# Editing a minibinder against a MarR family protein

Our target is a MarR family protein from Prevotellaceae.

Target sequence: MDKNTICKIRDIYRAISVFEDTFEAQFSLSINEAMLLCTLSEEGDMTSGDIARALGVLPSIASKLIRQVEDKHFVHRVMGQRDHRQMNFSLSEEGARKLEIIKCNEFEIPNVLKEVL

Starting binder: MSIYDELKEAMRSEDPEMAVLQLYEKHKDRKKEIRQAVKRYVREEGVKNIQQLLTLAILYELAQ

Nobody has measured binding here; every structure and outcome is a computed prediction.

## The hydrophobic face and the target's C-terminal end

Let's begin with L54K. The binder's L54 sits on helix 4, where it rests against the target's Y13 and I16. With lysine there, predicted affinity falls. K54 still reaches I16 but loses Y13, and its charged tip probably suits this greasy surface poorly. The starting design remains the incumbent, our best so far.

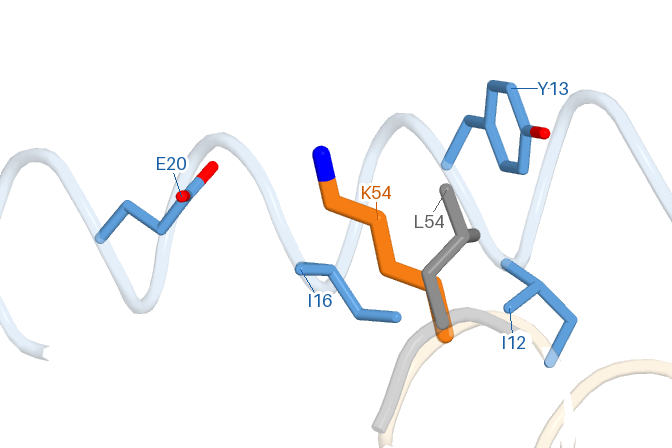
L54K beside target I12, Y13, I16 and E20, with the old side chain in gray, the new one in orange and target residues in blue. Each close-up shows one of several predicted models, with close polar atoms joined by dashes; the text follows the consensus of the predictions, so the two can differ.

Over on the binder's helix 3, K39 donates a hydrogen bond to the backbone of target E115. The edit is K39I, and it comes out far behind in the prediction. The model can no longer place the binder with confidence, so we have no new contacts to inspect. A plausible cause is that isoleucine has neither lysine's reach nor a side-chain donor.

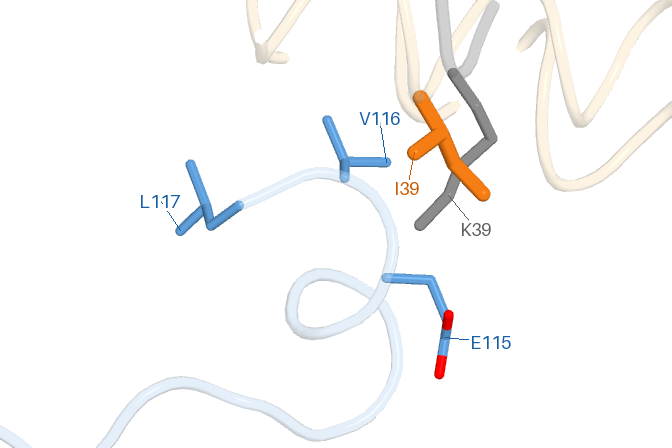
K39I, shown with target E115, V116 and L117.

Suppose we return to binder L54, against target Y13 and I16, and keep it hydrophobic with L54V. This variant is expected to be a weaker binder than the incumbent. Valine touches both of those residues, but the neighboring binder L53 loses target F19. Perhaps the shorter, beta-branched side chain changes how the helix settles.

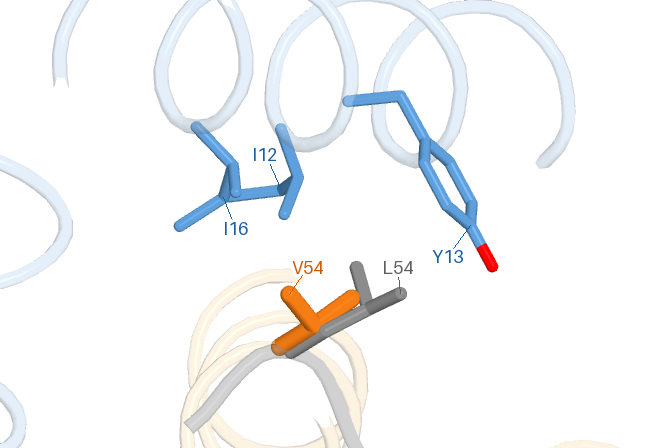
L54V, shown with target I12, Y13 and I16.

Now take I50A. At the start of helix 4, binder I50 nestles among target I16, F19, E20, I31 and N32, and its backbone hydrogen-bonds to N32. The edit is expected to reduce affinity. Alanine keeps the backbone bond but packs only against I31. Elsewhere, binder K39, V42 and L53 lose their contacts with target E115, L117 and I16, respectively, while binder L21 picks up target M1. Isoleucine's bulk seems to help seat the whole binder.

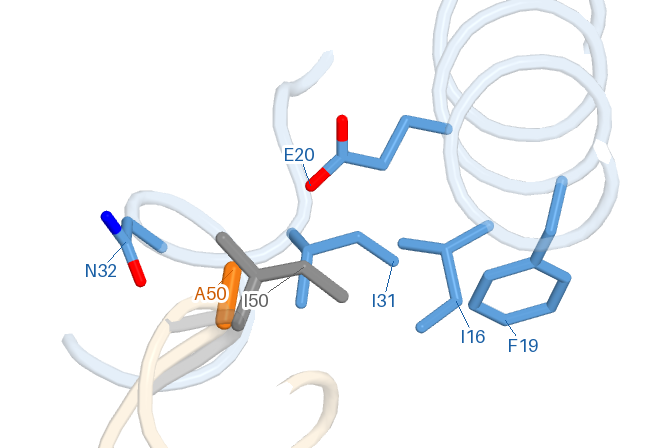
I50A among target I16, F19, E20, I31 and N32.

One turn along, binder L53 lies against target I16, F19 and L117. What does L53Q do? Predicted affinity falls sharply, and no reliable arrangement of the complex emerges. Those target side chains are all nonpolar, so glutamine would likely bury its amide with nothing to bond to.

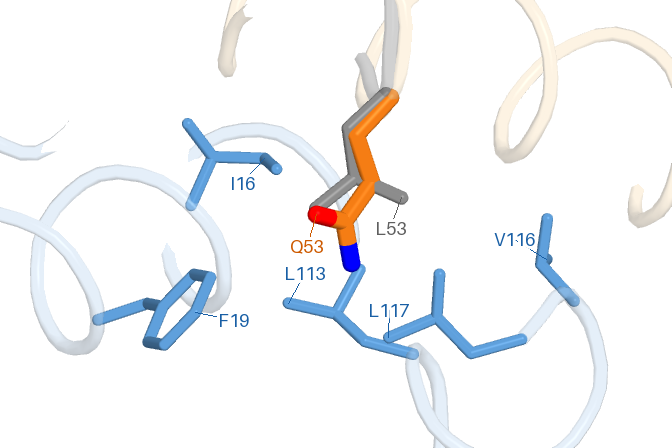
The L53Q variant laid onto the earlier design's pose, with target I16, F19, L113, V116 and L117.

V42I adds a single carbon to a side chain on binder helix 3 that touches target V116 and L117. It is predicted to be harmful. I42 holds on to V116 but loses L117, which suggests that this spot is sensitive to shape as well as to hydrophobicity.

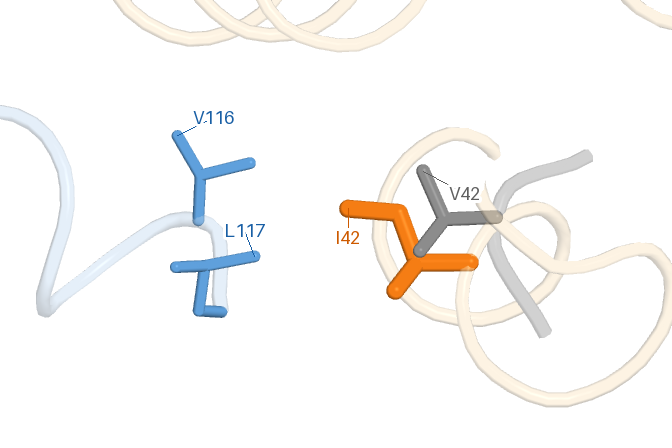
V42I next to target V116 and L117.

With K39N, we swap the binder lysine that bonds to the backbone of target E115 for another hydrogen-bond donor. The variant comes out behind in the prediction. N39 only grazes E115, and the bond is gone. Asparagine is probably too short to span the gap.

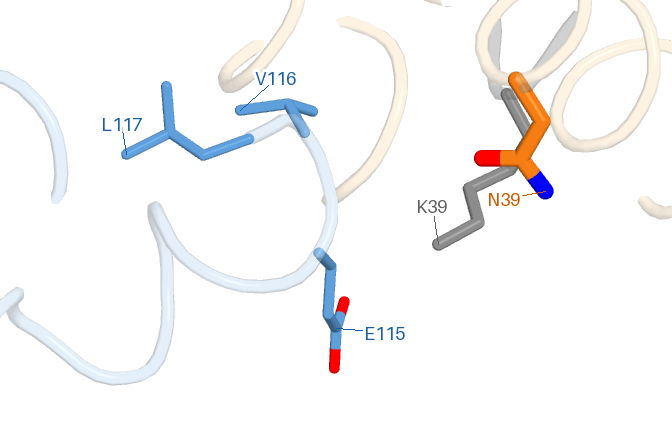
K39N, shown with target E115, V116 and L117.

## Around the start of the binder's helix 4

In the loop leading into helix 4, binder N49 hydrogen-bonds to the backbone of target L55 and G56 and leans on V57. Here we try N49E. It is expected to be a much weaker binder, and the model cannot settle on how it docks. Asparagine's amide can both donate and accept hydrogen bonds, whereas glutamate's carboxylate only accepts them, so it may be a poor match for this stretch of backbone.

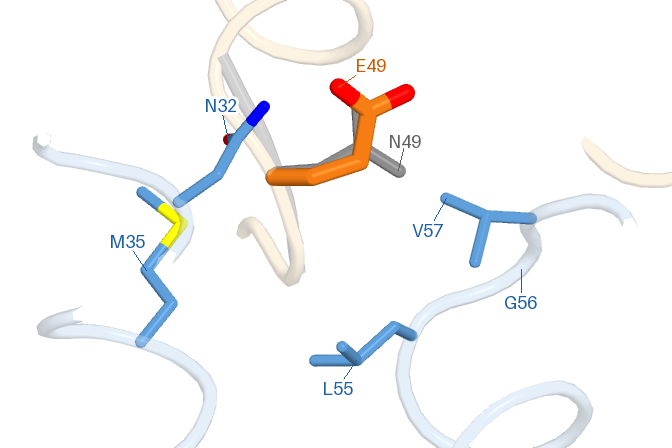
N49E with target N32, M35, L55, G56 and V57.

Nearby on helix 4, binder Q51 makes no consistent contact with the target. The edit is Q51E. Predicted affinity rises sharply, and this variant becomes the incumbent. E51 forms a hydrogen bond to target N32. At the other end of the helix, binder L62 gains target K8, while binder Q64 loses its bond to target E115. The likely explanation is that a charged acceptor engages the N32 amide more firmly than glutamine does, right beside the packing around binder I50.

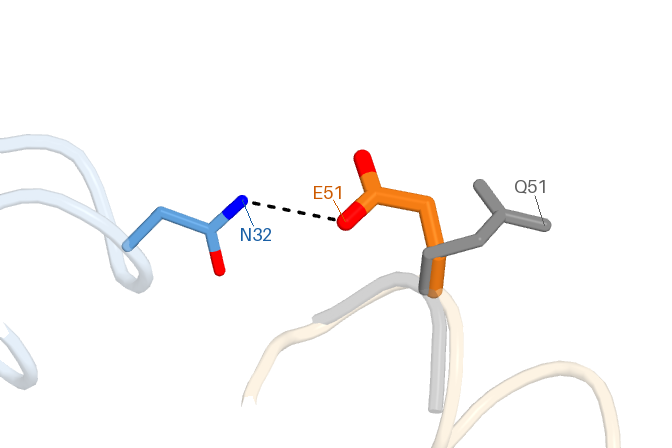
Q51E next to target N32.

## Along the target's N-terminal helix

With E51 carried forward, we try L54K in the new background, again replacing the binder leucine that meets target Y13 and I16. The edit is predicted to be very harmful. This time the lysine retains both partners, and binder E17, I50 and L53 add packing against target Y13, E20 and L113, respectively. The contacts alone don't explain the result. The cost of partly burying a charge would fit both lysine variants.

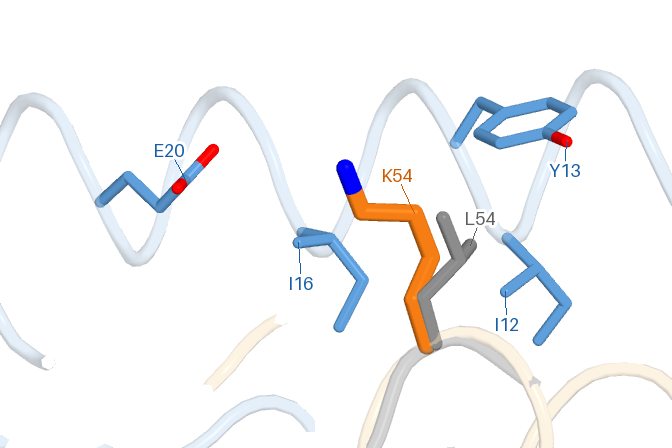
L54K, shown with target I12, Y13, I16 and E20.

Let's move to binder helix 2, where L21 just brushes target I9. L21Q comes out far behind in the prediction. Q21 has no lasting target contact, binder I50 loses its packing against target N32, and binder I58 loses target I12. Binder K39 also loses the hydrogen bond it makes, in this incumbent, to the backbone of target L117. Such scattered changes suggest that the leucine helps position the binder's own helices.

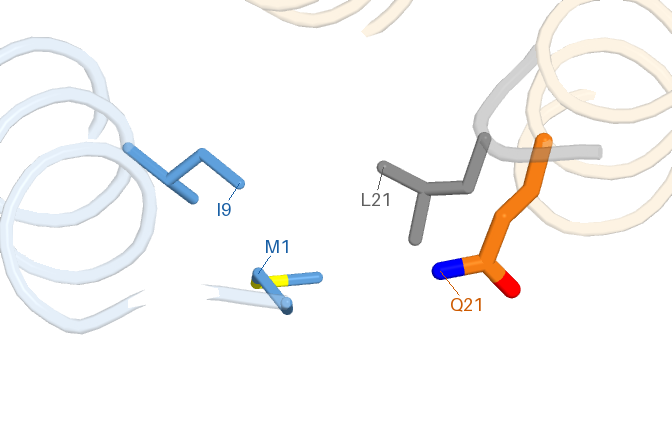
L21Q with target M1 and I9.

Near the end of helix 4, binder L62 lies against target T5 and K8. L62E is expected to reduce affinity greatly, and the binder's placement becomes uncertain. You might imagine glutamate pairing with K8, but lysine also has a long hydrocarbon stem. Leucine probably covers that stem and the methyl group of T5 in a way a carboxylate cannot.

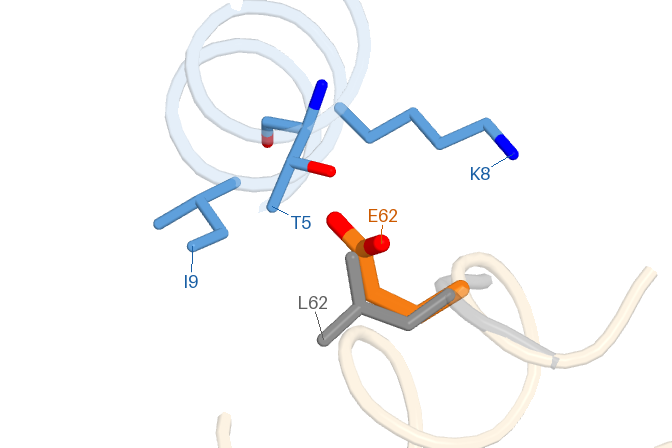
The L62E variant laid onto the earlier design's pose, with target T5, K8 and I9.

Back on helix 2, the incumbent's E17 hydrogen-bonds to target Y13. With E17M, predicted affinity falls a long way. Methionine only skims Y13. Binder K39 loses its bond to target L117, and binder L62 trades target K8 for I9. It appears that a good acceptor for the tyrosine hydroxyl is worth more here than a hydrophobic neighbor for the ring.

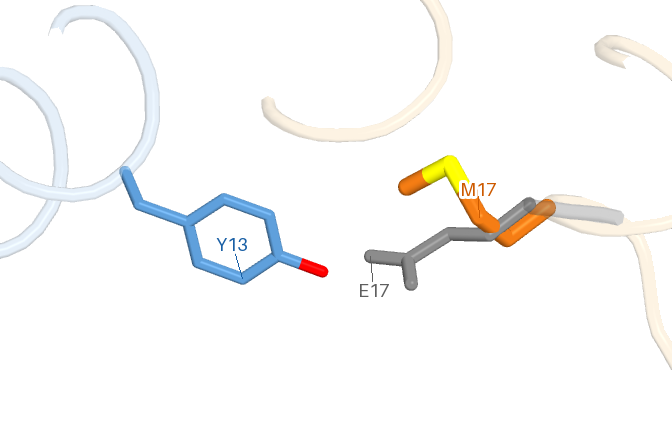
E17M next to target Y13.

## Where the target's two ends meet the binder

In the incumbent, binder V42 touches target L117, and V42F puts an aromatic ring in its place. This variant is expected to be a far weaker binder. The model offers no trustworthy docking for it. Taken with V42I, the result suggests there is little room here for anything larger than valine.

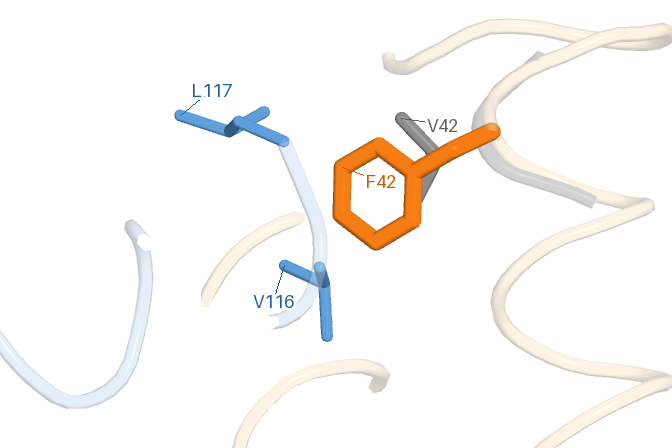
V42F next to target V116 and L117.

What about E17D? It keeps the charge of the binder glutamate that bonds to target Y13, on a side chain one carbon shorter. The edit is predicted to be strongly harmful. D17 makes no dependable target contact, and again binder K39 loses target L117 and binder L62 loses target K8. Binder Q64 regains its bond to target E115, and binder E61 no longer sits near that residue's charge, but these changes apparently don't compensate. Together with E17M, this suggests the position needs both an acceptor and the length to deliver it.

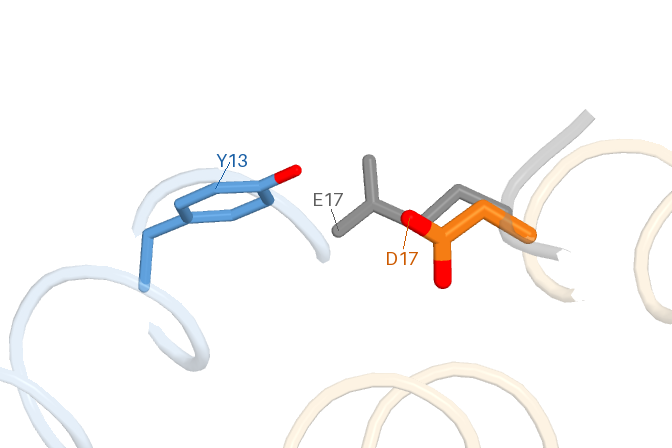
E17D next to target Y13.

On helix 4, binder E61 rests against target K8 and I12, close to the like charge of target E115. The edit is E61S. It is expected to enhance affinity, so we have a new incumbent. S61 still touches I12 and makes a backbone hydrogen bond to K8, and binder Q64 bonds to E115 again. Removing the repulsion between carboxylates plausibly lets this end of the binder settle against the target.

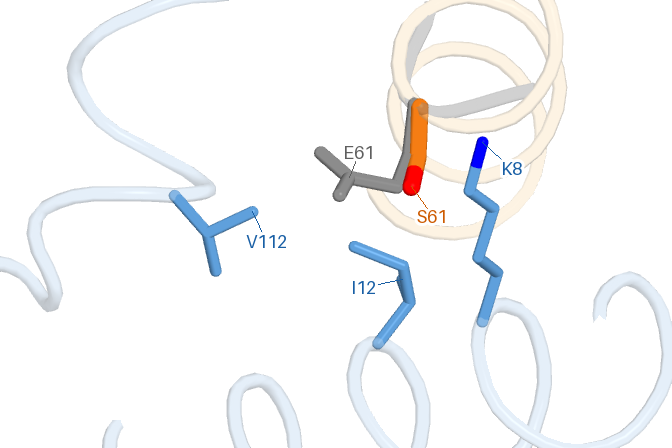
E61S with target K8, I12 and V112.

## The interface as a whole

The best design overall carries Q51E and E61S. It comes out far ahead of the start in the prediction, and its interface is modelled with confidence.

Final binder: MSIYDELKEAMRSEDPEMAVLQLYEKHKDRKKEIRQAVKRYVREEGVKNIEQLLTLAILYSLAQ

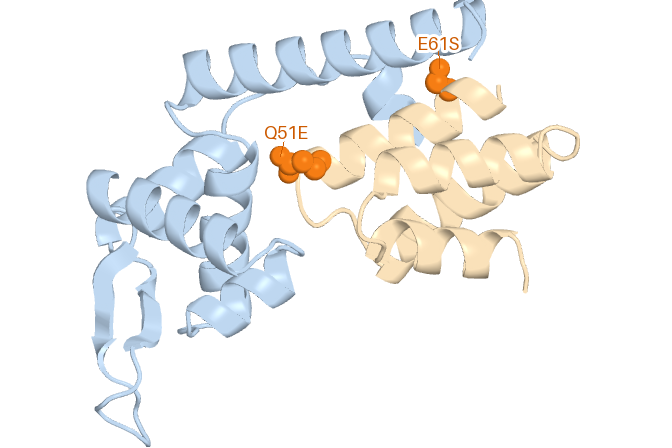
The whole final complex, with the target in pale blue, the binder in pale orange and the side chains changed by Q51E and E61S as orange spheres.

So what does this target want? The predictions favor a hydrophobic stripe along binder helix 4. I50, L53 and L54 cover the patch around target I16, and L62 meets target T5 and K8. Every smaller or more polar replacement tried at these positions is predicted to be harmful. Binder A57, I58 and Y60 add to the packing, though no variant tests them. Beside the stripe, the model prefers a compact valine at binder position 42 and leucine at 21, despite that leucine's slight contact.

Around this core, the predictions favor polar side chains matched to their partners in reach and bonding: binder E17 for target Y13, binder K39 for the target's C-terminal backbone, binder N49 for the backbone of target L55 and G56, and binder E51 for target N32. At binder position 61, near target E115, they favor a small, neutral serine. By these predictions, the things to avoid are charge or polarity in the hydrophobic stripe, extra bulk at 42, shortened side chains at 17 and 39, and a carboxylate at 49 or 61.